# Mutating a minibinder against a Gemmata prohead protease

The target was a prohead serine protease domain-containing protein from Gemmata, possibly just one domain of it: MGELFGLVCPFYRAGDAGTEYELADGRFERFAPSAFERTLSRRRDVRCDLLHNGEIRLGYTSDGTVRLWTDAAGLWCSVRLTGAGGAYVRELVAGRTLRGASVSFYPRASRSFTVGGKRVLEHLDVDLVAFSPVASPAYLATTVTVRGAPLEVLEGEML

The starting design was a 65-residue minibinder: QDDEVYIPNEDLKAEPGDKALFYARDDDGDIYEVIVIVTKLERKDGGWLLYYRIDPNVIPKKITN

Here is the predicted structure of the unmutated complex.
């Protein structure tokens, strides 16, 4: 049984450009440490999807396949990888095709302000819907890894 | 970066870039058909170290008994 593990959304950290993302309107998006408190405390069901070469559902917090928690760095996940989709994600992450993560959310409370001439959009509270391992994360501070042994090759044939 | 497997068959006919079908087992004991791309071959102990990468465009298929 494999496990997908990673920082799927960082909290803003001064001096780390990977904890913010420049939006098309020039504002720098970032997440406050409070951003996921409501999602976690109310046990909102959050899913993990693979959005590479189609869409594959990997699991949900509601059934225990997905666990989420926060620390000072941000929102972390653990996903129990089962089935064909799980094996696929494991190999893509192990091979570094999938290198970071992204989140899908509805903003509930955000603020816009300027500091040092830089326009900021900071999310204070979101309804987190889903997250996904991805090849090209918007937040470069995100990370994904897999745990457990690679698949054990039993036999093969050349094609 | 690449995974590897030892193939004891000295007569293996494979080259980098070739595709193979592997039957592979996960930690839970489930068996999958996996399409891989051979990336490198090295002679070892009368057989081969075969280096490979999963074909990123092919989802492994679980085998049910």
């Amino acid at each position: 049984m494999g496990e997908l593990f990673g920082l799927v959304c960082p909290f803003y950290r001064a001096g780390d450009a990977g904890t913010e993302y420049e939006l098309a309107d020039g504002r720098f998006e970032r997440f406050a440490p409070s951003a996921f408190e409501r999602t976690l405390s109310r046990r909102r069901d959050v899913r993990c999807d693979l959005l590479h070469n189609g869409e594959i559902r990997l699991g949900y917090t509601s059934d225990g396949t997905v666990r989420l928690w926060t620390d000072a760095a941000g929102l972390w996940c653990s996903v129990r990888l089962t089935g064909a989709g799980g094996a696929y994600v494991r190999e893509l992450v192990a091979g570094r095709t999938l290198r970071g993560a992204s989140v899908s959310f509805y903003p509930r409370a955000s603020r816009s302000f300027t500091v040092g001439g830089k326009r900021v959009l900071e999310h204070l509270d979101v309804d987190l819907v889903a997250f996904s391992p991805v090849a090209s994360p918007a937040y470069l501070a995100t990370t994904v890894t897999v745990r457990g042994a690679p698949l054990e090759v039993l036999e093969g044939e050349m094609l | 970066q690449d995974d590897e497997v030892y193939i004891p068959n000295e007569d293996l006919k494979a080259e980098p870039g070739d595709k193979a079908l592997f039957y592979a087992r996960d930690d839970d004991g489930d068996i999958y058909e996996v399409i891989v791309i051979v990336t490198k071959l090295e002679r070892k102990d009368g057989g081969w170290l075969l280096y490979y990468r999963i074909d990123p465009n092919v989802i492994p298929k679980k085998i049910t008994n």

The site on the target combined a C-terminal strand, E152 to M158, with a helical surface bearing A87, Y88, E91 and L92. Loop residues such as M1, H52, N53 and L159 completed it. All structures and changes in binding described here were computed, and none was checked by experiment.

## Step 1: A24M/V58R/I59E

Predicted binding improved, and all three mutations were kept. The starting design could not be placed reliably on the target, but now binder M24, in the second strand, rested against target L151 and V153. In a binder loop, E59 lay against target Y88 and R58 grazed it. Methionine suits a hydrophobic patch, though its contribution was not isolated.

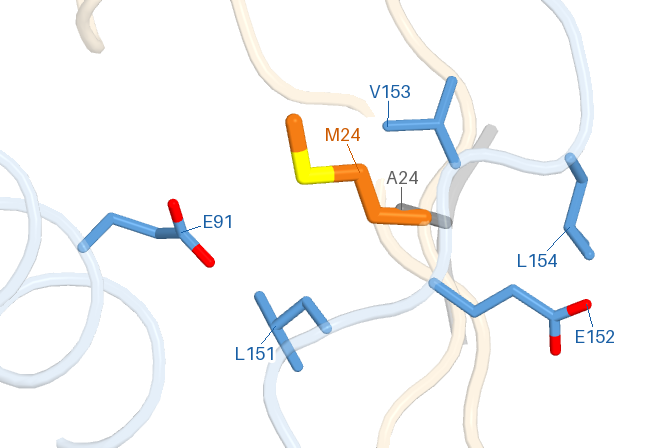
A24M, with the old side chain in gray, the new one in orange, and target residues including L151 and V153 in blue. Dashes in these pictures mark polar contacts in a single prediction; only those that persist from model to model count as bonds in the text.

## Step 2: K19E/R25E/D27S

These mutations sharply reduced predicted binding and left the binder's placement uncertain. Binder K19 had paired backbones with target L159, binder R25 had formed a salt bridge with target E152, and binder D27 had hydrogen-bonded to target M1. Bringing glutamates toward an acidic strand may have caused repulsion.

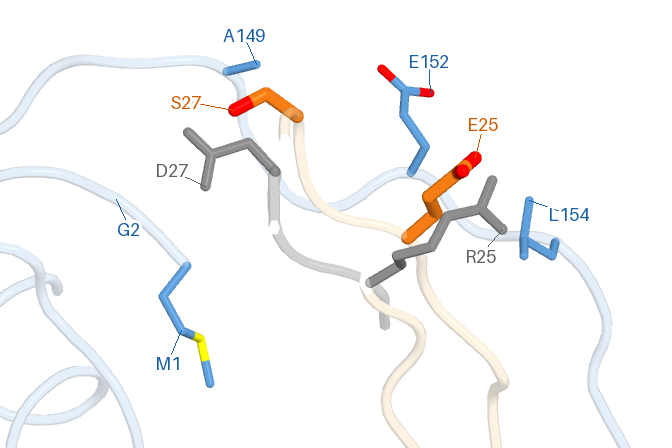
R25E/D27S near target M1, E152 and L154.

## Step 3: Y23H

Predicted binding was reduced. Binder Y23 had made backbone hydrogen bonds with target L154 and E155 while leaning on E155. The histidine variant yielded no reliable complex, so the cause was unclear.

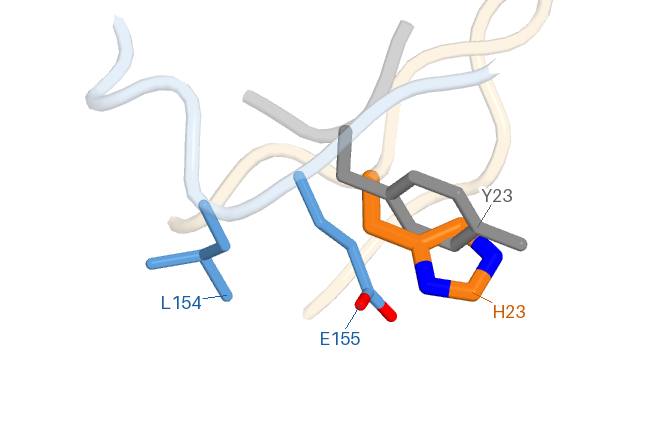
Y23H beside target L154 and E155.

## Step 4: Y52W

Y52W greatly improved predicted binding and was carried forward. In the binder's fourth strand, tyrosine had contacted target V153, whereas tryptophan reached both V153 and the helical E91. The larger ring probably filled more of the space between the target's strand and helix.

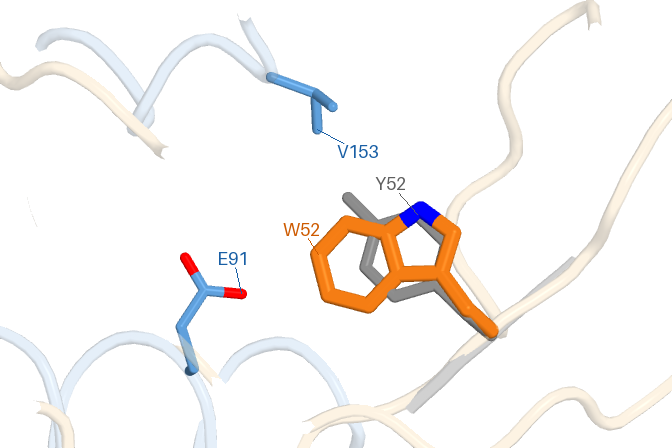
Y52W with target E91 and V153.

## Step 5: Y23H

In the design containing W52, Y23H reduced predicted binding by a wide margin. Histidine retained the contacts with target L154 and E155, so the local picture offered no explanation. Elsewhere, binder D27, P56 and N57 lost their hydrogen bonds to target M1, H52 and N53, respectively.

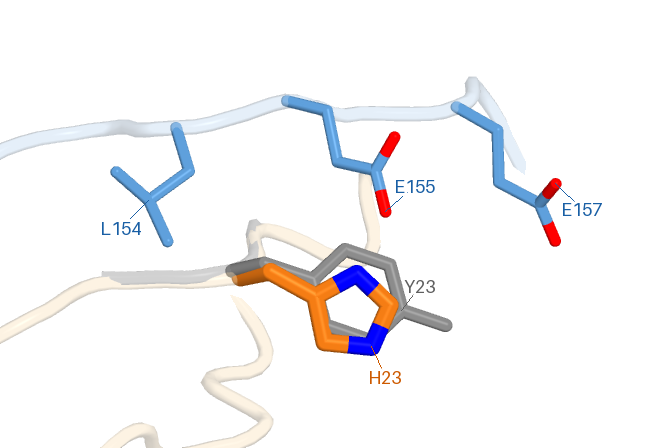
Y23H alongside target L154, E155 and E157.

## Step 6: A20P/R53F

Predicted binding fell steeply, and no dependable complex emerged. Binder A20 had sat against target M158, while binder R53 had only brushed target G95. Proline lacks a backbone NH and fits poorly in strands, so it may have distorted the binder's second strand, although R53F could also have contributed.

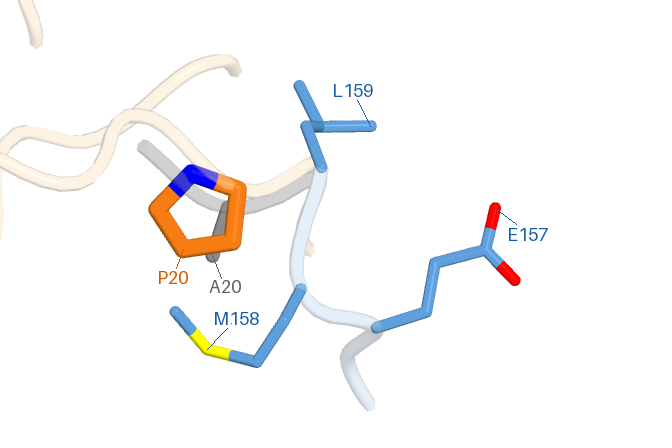
A20P overlaid on the earlier design's pose, near target E157, M158 and L159.

## Step 7: D55E/E59I

This pair strongly reduced predicted binding. Binder E55 skimmed target Y88 as aspartate had, and binder I59 added contacts with target I56 and A84. Binder N57 switched its backbone hydrogen bond from target N53 to Y88, while binder P56 lost its bonds to target H52 and Y88. The rearranged loop may have cost more than the extra packing returned.

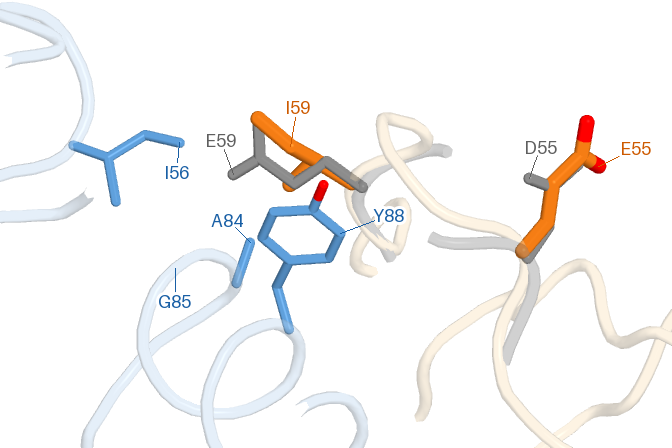
D55E/E59I with target I56, A84 and Y88.

## Step 8: R25K/R53K/E59P

The result was a large reduction in predicted binding. Binder K25 preserved the salt bridge to target E152, but binder K53 and P59 made no lasting target contact. Despite gains such as a salt bridge from binder D3 to target R90, binder I54 left target Y88 and E91, and binder I31 left target L154. That lost packing may explain the drop.

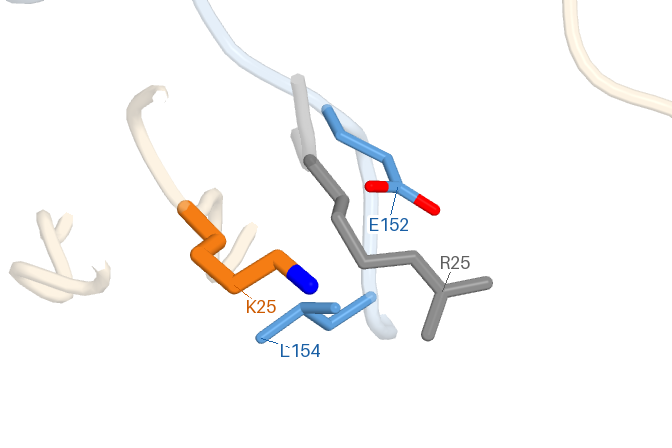
R25K next to target E152 and L154.

## Step 9: A20G/F22V/D55I

Predicted binding was much reduced, with no trustworthy placement of the binder. Its A20 had contacted target M158, its F22 had covered target V153 and G156, and its D55 had grazed target Y88. Shrinking two strand side chains plausibly removed useful hydrophobic surface.

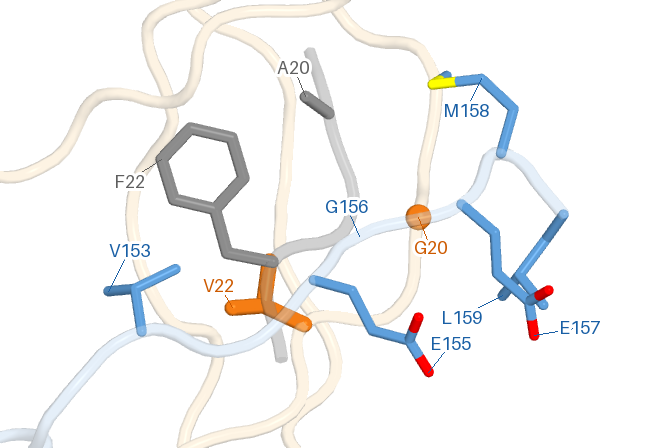
A20G/F22V near target V153, G156 and M158.

## Step 10: R53H/R58V

Replacing these arginines greatly reduced predicted binding. Binder R53 had lightly touched target G95, and binder R58 target N53 and Y88, but neither replacement held a contact. Although new contacts appeared elsewhere, binder D27, I31 and I54 lost interactions with target M1, L154 and Y88, respectively, suggesting an indirect effect on how the binder sat.

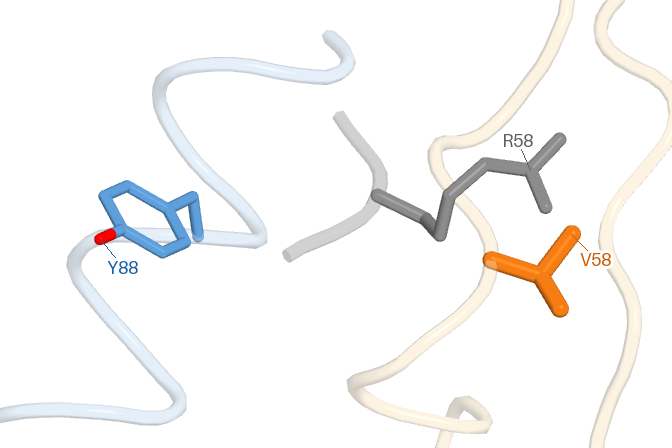
R58V and target Y88.

## Step 11: K19R

Predicted binding dropped sharply, and the complex could no longer be modelled with confidence. Binder K19 had bonded to target L159 through its backbone, which arginine could also do while keeping the charge. The contacts did not account for this result.

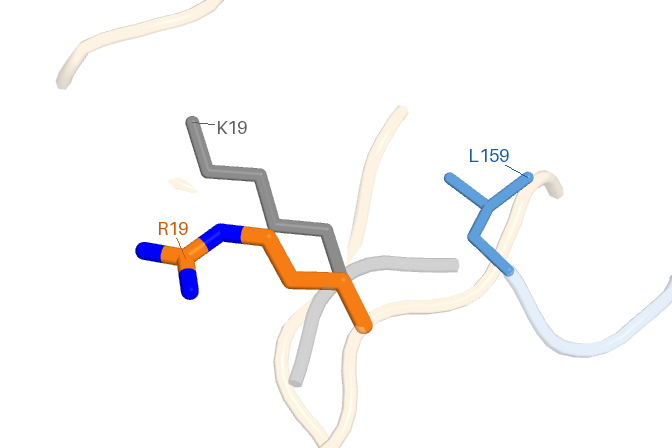
K19R beside target L159.

## Step 12: D27E/E59P

Together these mutations improved predicted binding, giving a new best design so far. Binder E27 kept the hydrogen bond to the backbone of target M1 but gave up aspartate's contact with target A149. Binder P59 lay against target Y88, as glutamate had. Proline may have steadied the loop here, but it was also part of the unfavorable step 8, and neither mutation was tested alone.

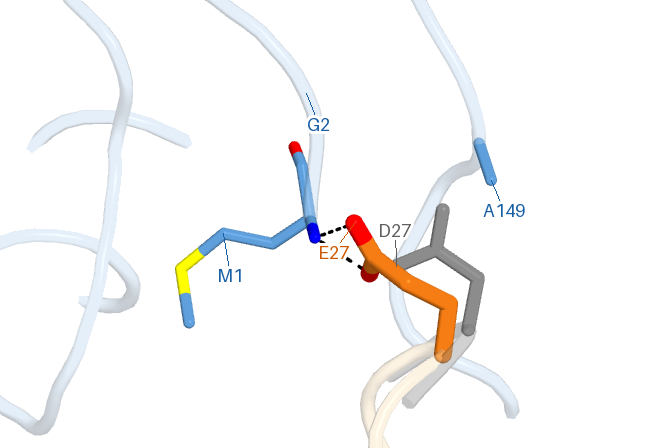
D27E with target M1, G2 and A149.

## Step 13: Y23H

With E27 and P59 in the binder, Y23H left predicted binding essentially unchanged and was not kept. Histidine maintained the backbone pairing and added a hydrogen bond to target E155, while binder E27 picked up target A149. The cost of this mutation apparently depended on the rest of the sequence.

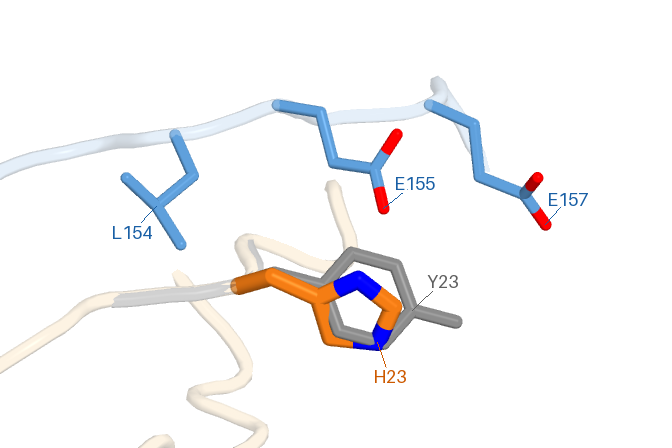
Y23H near target L154, E155 and E157.

## Step 14: M24I/N57D/P60T

A steep reduction in predicted binding followed, with no convincing docked structure. Binder M24 had nestled against target L151 and V153, binder N57 had bonded to target N53, and binder P60 had rested on target A87 and Y88. A branched residue at 24 or a looser loop might have been responsible.

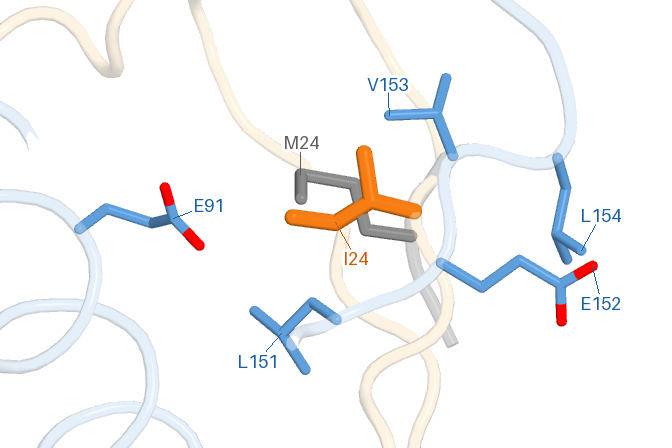
M24I superimposed on the earlier design's pose, near target L151 and V153.

## Step 15: L21I/R25H/I54K

Predicted binding was heavily reduced, and the binder's position became uncertain. Its L21 had contacted target L159, its R25 had paired with target E152, and its I54 had sat among target Y88, E91 and L92. Lysine probably fitted poorly between the tyrosine and leucine, and mostly neutral histidine would be a weak salt-bridge partner.

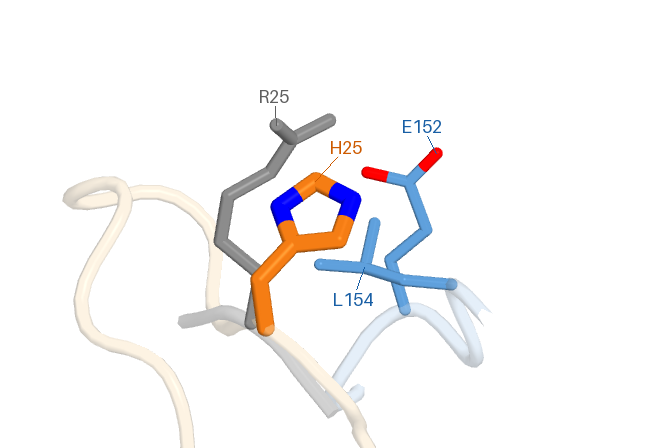
R25H laid onto the earlier design's pose, with target E152 and L154.

## Step 16: A20E/L21K

These charged substitutions greatly reduced predicted binding and gave no reliable complex. Binder A20 and L21 had lain against target M158 and L159, with L21 also bonding to the backbone of target E157. Methionine and leucine are nonpolar, so charged neighbors likely suited them poorly.

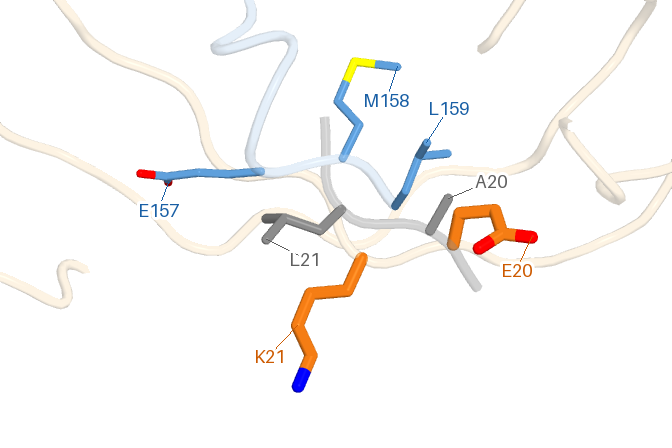
A20E/L21K alongside target E157, M158 and L159.

## Step 17: Q1H/L21F

Predicted binding declined steeply. Binder Q1 had skimmed target A94, G95 and R96, while histidine reached only A94. Binder F21 kept leucine's interactions and added packing against target E157. With little visibly lost, the contacts left the drop unexplained.

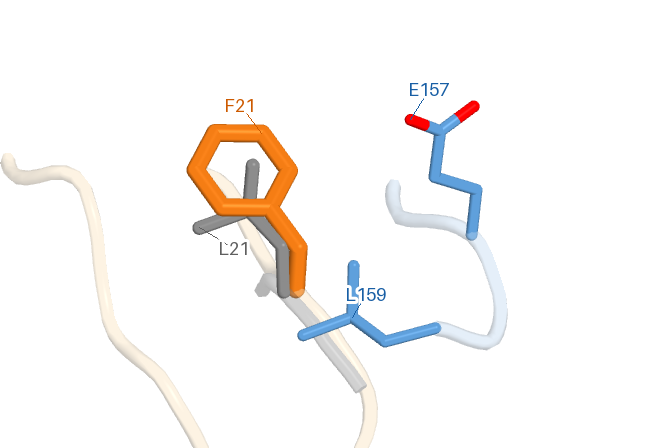
L21F with target E157 and L159.

## Step 18: D18T/D55E/P56D

This combination reduced predicted binding substantially. Binder T18 and E55 kept the earlier contacts with target M158 and Y88, respectively. Binder D56 retained the backbone hydrogen bond to target Y88 but lost that to H52, and binder I35 parted from target L159. Removing proline may have loosened the loop, though D55E, also present in step 7, could share the blame.

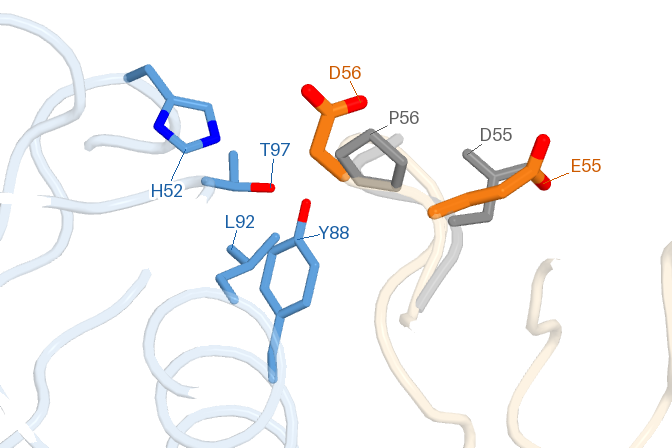
D55E/P56D near target H52, Y88, L92 and T97.

## The final design

The best design overall came from step 12 and carried A24M/D27E/Y52W/V58R/I59P relative to the start. Its predicted binding was greatly improved, and its interface was modelled with confidence.

Final sequence: QDDEVYIPNEDLKAEPGDKALFYMRDEDGDIYEVIVIVTKLERKDGGWLLYWRIDPNRPPKKITN

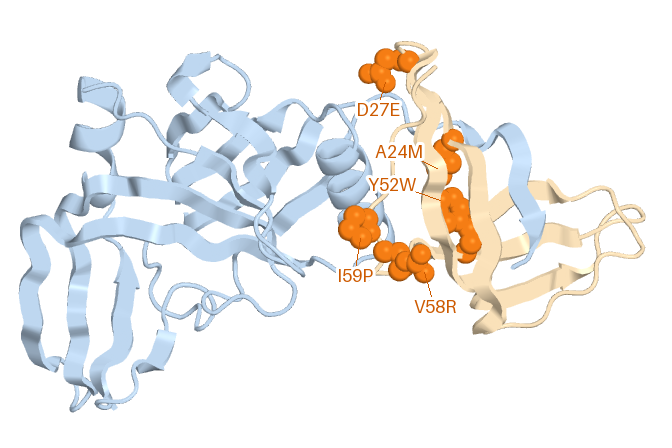
The whole final complex, with the target in pale blue, the binder in pale orange, and side chains that differ from the start as orange spheres.

## What this target wants from a binder

The predictions favored a binder strand that paired with the target's C-terminal stretch through the backbones of binder K19, L21, Y23 and R25. Nonpolar side chains supported that pairing: binder A20 and L21 against target M158 and L159, and binder F22 and M24 around target V153. Binder R25 supplied a positive charge for target E152.

At the target's helix, the predictions favored a large aromatic at binder position 52, where tryptophan gave the only improvement traceable to a single mutation. Binder Y32 and I54 added hydrophobic packing, and a proline-rich binder loop, with P56, P59 and P60, lay against target Y88. An acidic residue at binder position 27 bonded to the backbone of target M1.

The predictions disfavored combinations that placed charges on nonpolar contacts, turned the pairing strand's basic residues acidic, shrank its hydrophobic side chains, put proline into it, or removed binder P56 or P60. Even conservative mutations such as K19R could be costly, and extra contacts did not guarantee better predicted binding.